# Fitting a nanobody to a polar helical surface

Acidic and amide side chains are well solvated, so a binder that covers them must replace the hydrogen bonds they made to water. This was the problem posed by a helical site on the lysozyme inhibitor LprI-like N-terminal domain-containing protein of Enterococcus columbae. All structures and effects here were computed, and none was confirmed by experiment.

Target: MDLLQAADAEYQQWDQLLNQIYTSLMQLLPTDKAQQLKQEEINWINEKENKANAIYNQQNNGSLNRLEAMNSRISSTKERCYALIQQYM

Starting nanobody: QVQLVESGGGLVQAGGSLRLSCAASGRTFSLLTMAWFRQAPGKEREFVAAVRSLGSTTYADSVKGRFTISRDNAKNTVFLQMNSLKPEDTAVYYCAAGYDSGLLGQELAFRYWGQGTQVTVSS

This is the structural model for those sequences.
């Protein structure tokens, strides 16, 4: 199994969980809190991608940089799932 | 900058099949997540399917087992094969693209959008 393909599959699984959490919260929260959560997620996406892209763009660019960037996305997404559950549930 | 152009829409009888294509411009296609959304009259636009840059796929529950998303990085094209079509699949289908940023079931994940192609499924 390709390590990059395995990382992609894991990222998809955590992203699906985050999407379920986000969708549930958007239905549960009052309108003003739901709007606030949407902006928080937009900001979080930007931060997560800035971190992953910094890893990807290191001077010794190679397949390890791409894998480490994917691992950063996985870690950030997992942490976000726990953070939303703790904060709102 | 990415430009997206859908094609392949049309009129089809229930139970039939249709294949949508979306041509993307630009050198970054292989780095993009590609997706299809649809919007029926009077309804909000809804997620249909996505394929990440590395090939993993996600589908809306309403289309699982009937629709298949695929990509051809050499041709900068994403496809949606739609089988066993139902009248409720009638909608304008939009191609969308974004970087692998997450929350793929949500419109906020996608920065670039096509103008749409009409799919009509008659009973």
């Amino acid at each position: 199994m390709d390590l990059l393909q395995a990382a992609d599959a894991e990222y998809q699984q955590w992203d699906q969980l985050l999407n379920q959490i986000y969708t549930s919260l958007m239905q549960l929260l009052p309108t003003d809190k739901a709007q606030q959560l949407k902006q928080e997620e937009i900001n979080w996406i930007n931060e997560k991608e800035n971190k992953a892209n910094a890893i990807y763009n290191q001077q010794n660019n190679g397949s390890l940089n791409r894998l480490e960037a994917m691992n950063s996305r996985i870690s950030s997404t997992k942490e976000r799932c726990y953070a939303l559950i703790q904060q709102y549930m | 900058q990415v430009q997206l152009v859908e094609s392949g829409g049309g009129l089809v009888q229930a139970g039939g099949s249709l294949r949508l294509s979306c041509a993307a411009s630009g050198r970054t296609f292989s780095l993009l997540t590609m997706a299809w959304f649809r919007q029926a009259p009077g309804k909000e636009r809804e997620f249909v399917a996505a394929v990440r840059s590395l090939g993993s796929t996600t589908y809306a529950d309403s289309v699982k087992g009937r629709f298949t998303i695929s990509r051809d990085n050499a041709k900068n094209t994403v496809f949606l094969q739609m089988n066993s079509l139902k009248p409720e699949d009638t909608a304008v289908y939009y191609c969308a693209a974004g970087y692998d940023s997450g929350l793929l079931g949500q419109e906020l994940a996608f920065r670039y959008w096509g103008q749409g192609t009409q799919v009509t499924v008659s009973s």

Numbering runs sequentially along each chain, not by an antibody scheme.

## The CDR2 and CDR3 contact patches

The first mutant was G55A+S101Y+L103I. Binder G55 had grazed target D8, S101 had touched target K48 and E49, and L103 had met target D15, L18 and N19. The mutant was predicted to bind far more weakly. It had no reliable pose, so the cause remained unclear.

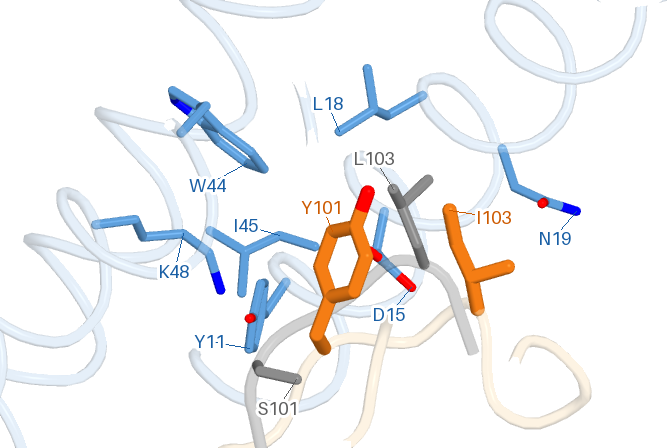
L103I and S101Y near target L18, N19 and K48, with old side chains gray, new ones orange and target residues blue. Each close-up shows one of several predicted models, with close polar atoms joined by dashes; the discussion ignores those that don't recur across predictions.

S56R+S101G+G102S changed S101 again, along with S56, which had hydrogen-bonded to target D8 and Q12, and G102, whose backbone had bonded to target Y11. It was predicted to strengthen binding and became the parent sequence. R56 formed a salt bridge with target D8, as did binder R52, which left target D15. G101 took over the Y11 bond, while S102 packed against target I45 and bonded to K48. Glycine's flexibility may have helped CDR3 settle.

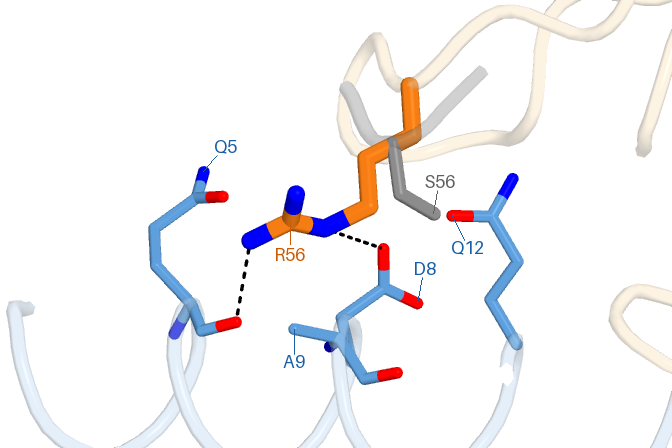
S56R beside target Q5, D8, A9 and Q12.

L54V+R56Y altered the leucine resting on target L4 and D8 and the arginine paired with D8. The combination was expected to hurt badly. No dependable pose emerged, and neither replacement could be blamed alone.

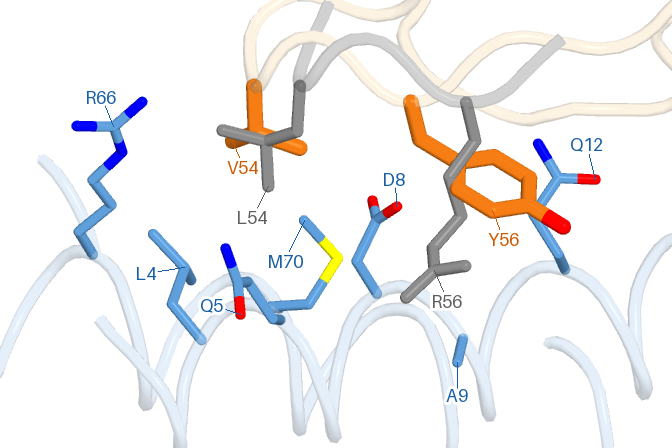
R56Y and L54V near target L4, D8 and Q12.

In G101S+L103M+G105S, the glycines had bonded to target Y11 and brushed N19, respectively, while L103 had lain against target L18, N19, Y22 and E41. The mutant was predicted to weaken binding. S105 bonded to N19, but S101 ceded the Y11 bond to binder S102, and methionine lost the N19 and E41 packing, suggesting a poorer fit.

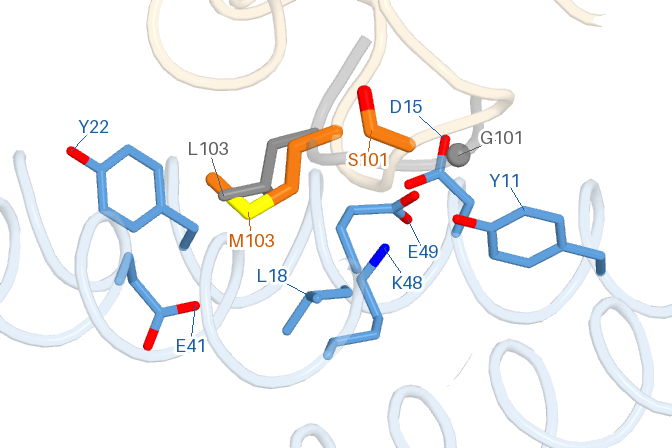
L103M and G101S with target Y11, L18, Y22 and E41.

R52I+L54I replaced an arginine bridged to target D8 and the leucine against target L4. It was predicted to be strongly deleterious. I52 scarcely reached D8, and I54 kept only its D8 contact. Leaving this acidic patch with less positive charge opposite it was a plausible cost.

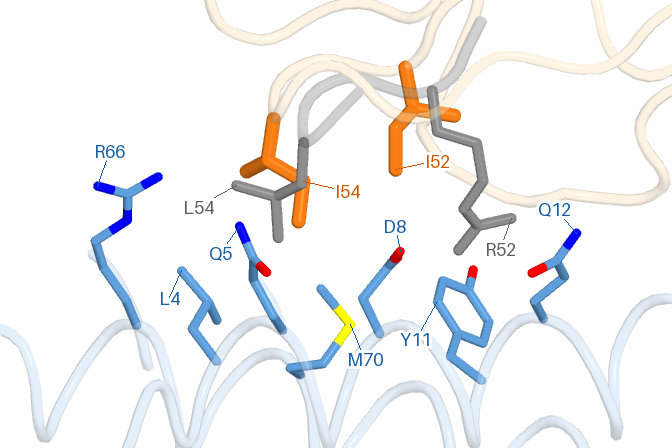
L54I and R52I near target L4, D8 and Q12.

L54H+L103I+L108D changed leucines whose partners had included target L4, L18 and Y22, respectively. The mutant was predicted to bind much more weakly and could not be placed with confidence. Polar groups at 54 and 108 may have suited those nonpolar contacts poorly.

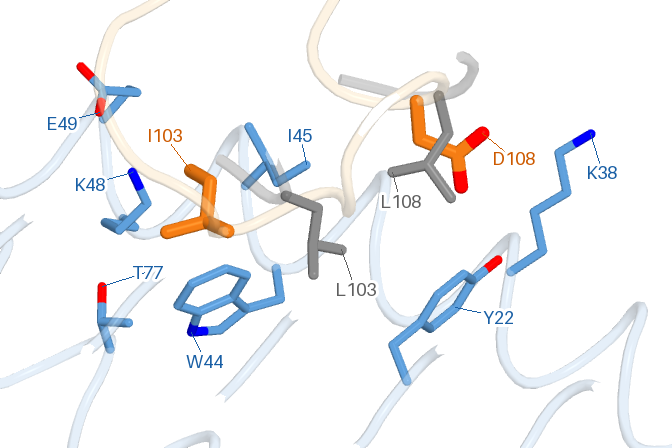
L103I and L108D laid onto the parent sequence's pose, with target Y22, K38 and W44.

## The flanks of CDR3 and the center of CDR2

In Y99R+F110Y, the tyrosine had leaned on target E49, and the phenylalanine had lacked a stable partner. The pair was predicted to be beneficial and was carried forward. Neither new residue touched the target steadily, although CDR2 gained contacts with target Q5, Y11 and Q12. The effect may have been indirect, and local contacts did not explain it.

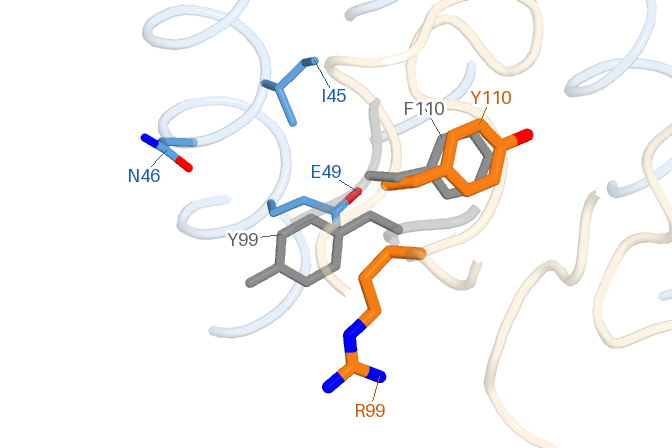
Y99R and F110Y with target I45, N46 and E49.

R56S restored serine where arginine had paired with target D8 and touched Q5, A9 and Q12. This mutant was predicted to bind more tightly and became the parent sequence. S56 hydrogen-bonded to D8 through both backbone and side chain, while binder R52 returned to target D15 and bonded to Q12. The small hydroxyl group probably allowed a better polar network, which suggested that the earlier gain from S56R+S101G+G102S had come from CDR3.

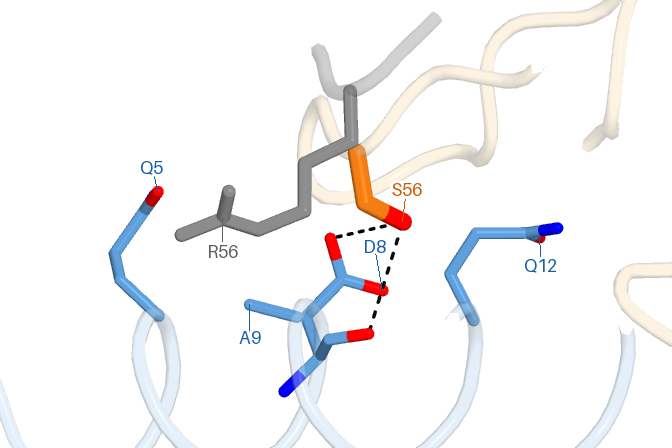
R56S beside target Q5, D8, A9 and Q12.

## Along the helix bearing target Y11, Q12 and D15

T58H+G101L+L104Q replaced a threonine against target Q12 and residues whose backbones had bonded to target Y11 and D15. It was predicted to weaken binding greatly. Both bonds survived, but H58 moved to target Q16 and binder S56 lost part of its hold on D8. Added bulk may have displaced CDR2.

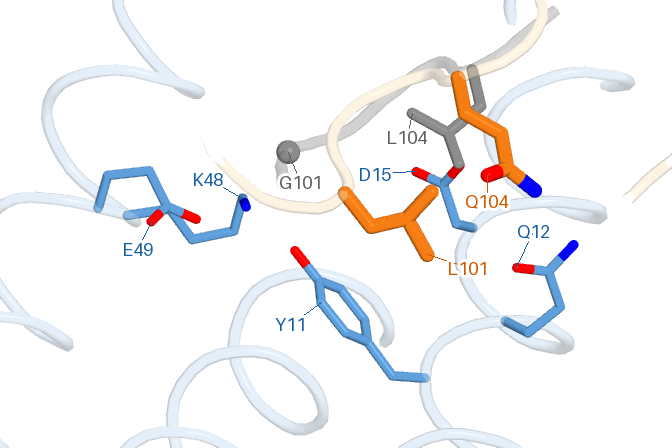
G101L and L104Q near target Y11, D15 and K48.

In T57L+D100V+G101V, T57 had skimmed target Q12, D100 had sat near the similarly charged target D8, and G101 had bonded to target Y11. The mutant was expected to hurt substantially. V100 packed against target Y11 and R73, yet binder S56 again lost D8 contacts, which perhaps outweighed any relief of repulsion.

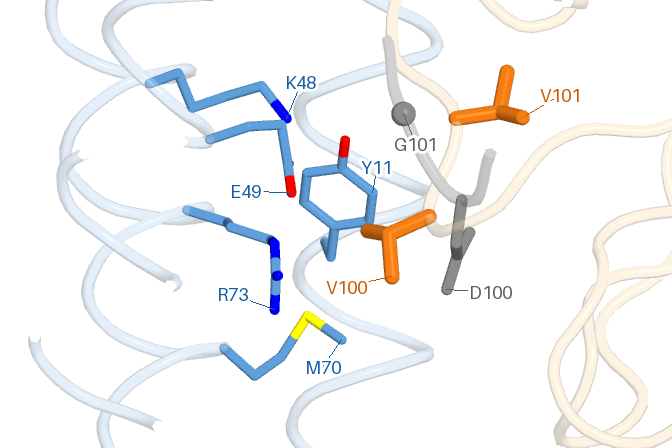
D100V and G101V with target Y11, K48 and R73.

R52W+G55R+G105Q changed the arginine paired with target D15 and the glycines bonded to target D8 and N19. It was predicted to be deleterious. Q105 kept the N19 bond and W52 lay against target Y11, Q12 and D15, but R55 found no lasting partner. Aromatic packing apparently did not repay the lost polar interactions.

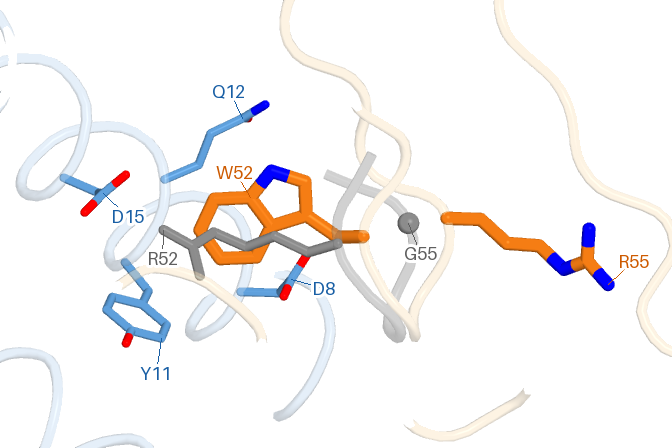
R52W and G55R near target D8, Y11, Q12 and D15.

R99Q+L108R altered an arginine without a steady contact and a leucine resting on target Y22 and K38. Much weaker binding was predicted. Q99 remained unengaged, while R108 traded Y22 for target I42 and lay close to K38, where the positive charges probably repelled each other.

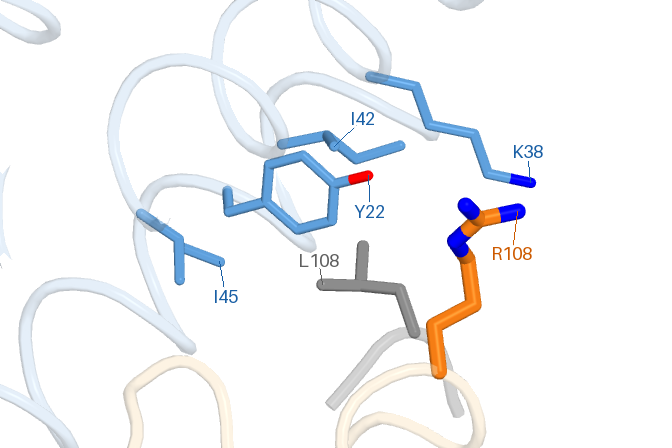
L108R beside target Y22, K38 and I42.

T58R alone replaced the threonine against target Q12, and was expected to hurt. The arginine reached target N19 instead, and binder Q106 lost its hydrogen bond there. The longer side chain seemed to intrude on a contact made by CDR3.

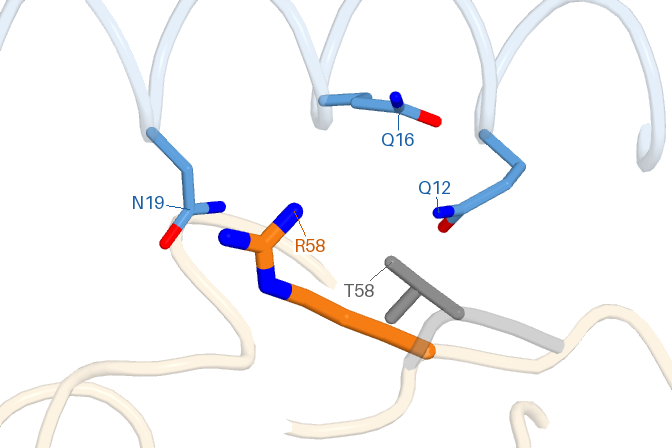
T58R with target Q12, Q16 and N19.

R99Y+G101S+G105L changed the unengaged arginine and the glycines bonded to target Y11 and N19. The mutant was predicted to bind far more weakly. Y99 found no stable partner and L105 kept the N19 bond, but S101 only brushed Y11. This fitted a preference for glycine at 101, although no mutant isolated that position.

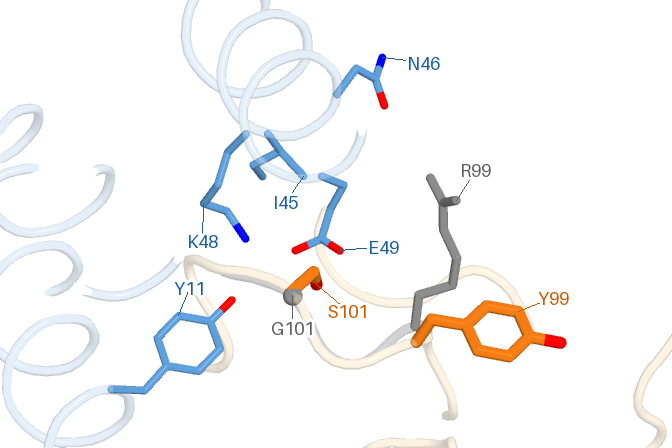
G101S and R99Y near target Y11, I45, K48 and E49.

R52E+S56P+T58A replaced side chains that together had engaged target D8, Y11, Q12 and D15. It was predicted to be severely deleterious, and no trustworthy pose was found. Glutamate would have faced an acidic surface, and proline lacks both the hydroxyl and the backbone NH of serine, so either could have disrupted the network.

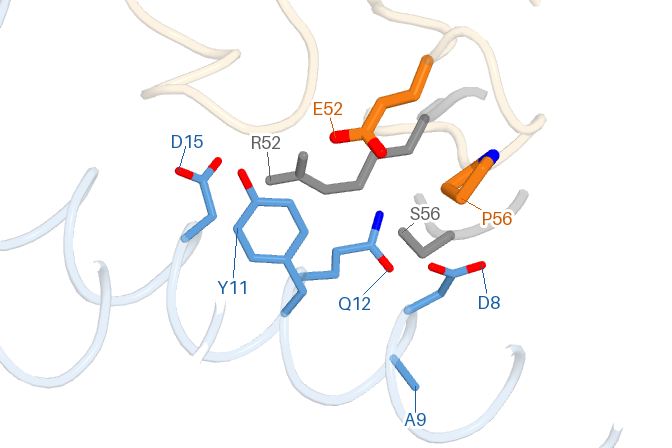
S56P and R52E with target D8, Q12 and D15.

In R52L+G55R+S56R, R52 had paired with target D15, while G55 and S56 had bonded to target D8. The replacements were predicted to weaken binding sharply. R56 formed a salt bridge with D8, but L52 and R55 made no persistent contacts. Positive charge elsewhere in the loop appeared to be no substitute for the original arrangement.

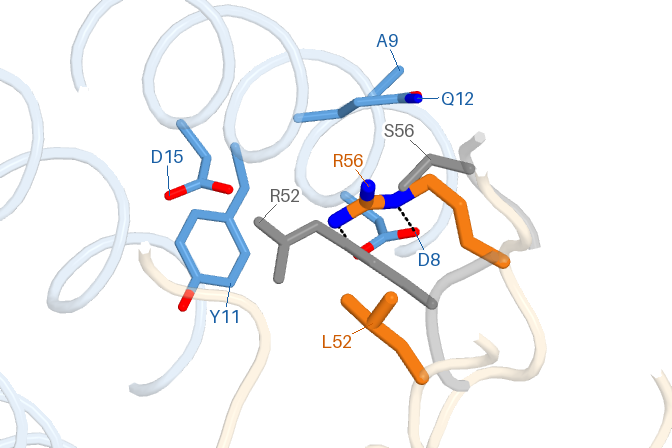
S56R and R52L near target D8, Y11, Q12 and D15.

## The edge around target Y22

Q106G+L108M changed a glutamine hydrogen-bonded to target N19 and T23 and a leucine against target K38, both of which had also touched target Y22. The pair was expected to hurt greatly. The pose was uncertain, though glycine could not have supplied glutamine's side-chain bonds.

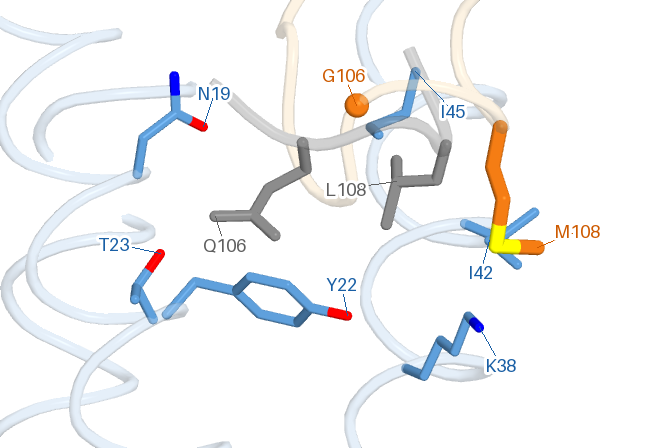
L108M and Q106G with target N19, Y22, T23 and K38.

L54Y+Q106F placed aromatic rings where leucine had met target L4, Q5 and D8 and glutamine had bonded to target N19 and T23. The mutant was predicted to bind much more weakly. Y54 shifted to target R66 and M70, F106 packed around target Y22 without those hydrogen bonds, and binder R52 swung from target D15 to D8. The new packing probably failed to compensate for the disturbed polar contacts.

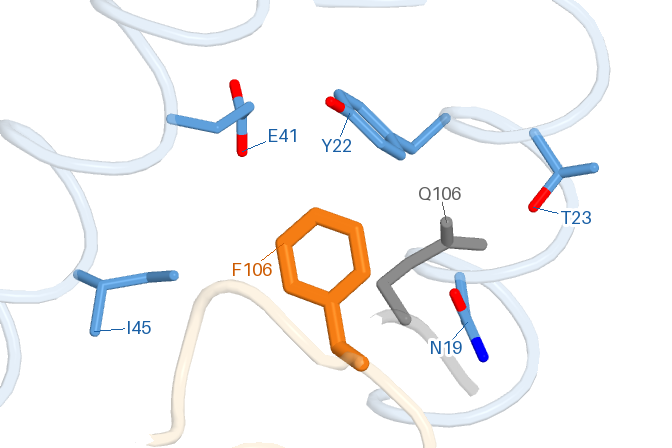
Q106F beside target N19, Y22, T23, E41 and I45.

## What this surface asks of a binder

The best design, reached with R56S, differed from the start by Y99R+S101G+G102S+F110Y. It was predicted to bind far more tightly than the starting nanobody, with a confidently modelled interface.

Final nanobody: QVQLVESGGGLVQAGGSLRLSCAASGRTFSLLTMAWFRQAPGKEREFVAAVRSLGSTTYADSVKGRFTISRDNAKNTVFLQMNSLKPEDTAVYYCAAGRDGSLLGQELAYRYWGQGTQVTVSS

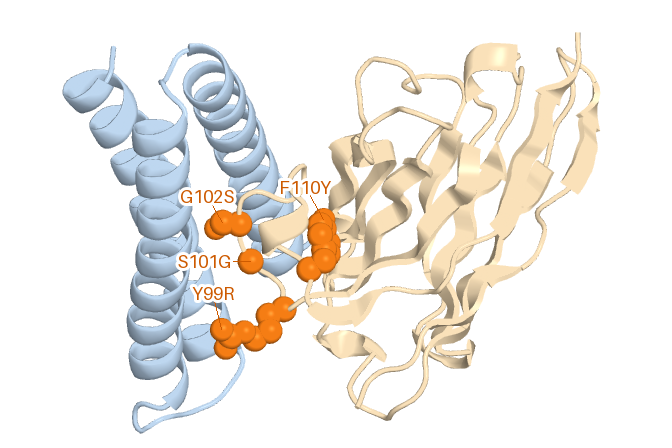
The final complex, with the target pale blue, the binder pale orange and side chains that differ from the start as orange spheres.

In CDR2, the predictions favored arginine at 52 to pair with target D15, serine at 56 to hydrogen-bond with target D8, leucine at 54 against target L4, and a compact threonine at 58 against target Q12.

In CDR3, they favored glycine at 101 beside target Y11 and serine at 102 against target W44, I45 and K48. The backbone of 103 to 105 bonded to target D15 and N19, leucines at 103 and 108 covered target Y22, and glutamine at 106 bonded to target N19 and T23. Binder R99 and Y110 were favored together without a clear structural reason.

The predictions disfavored losing the arginine at 52, adding bulk at 55, 58 or 101, placing charge at 108, and removing the amide at 106. Only positions 56 and 58 were changed alone, so the other preferences remained inferences from combined replacements and modelled contacts.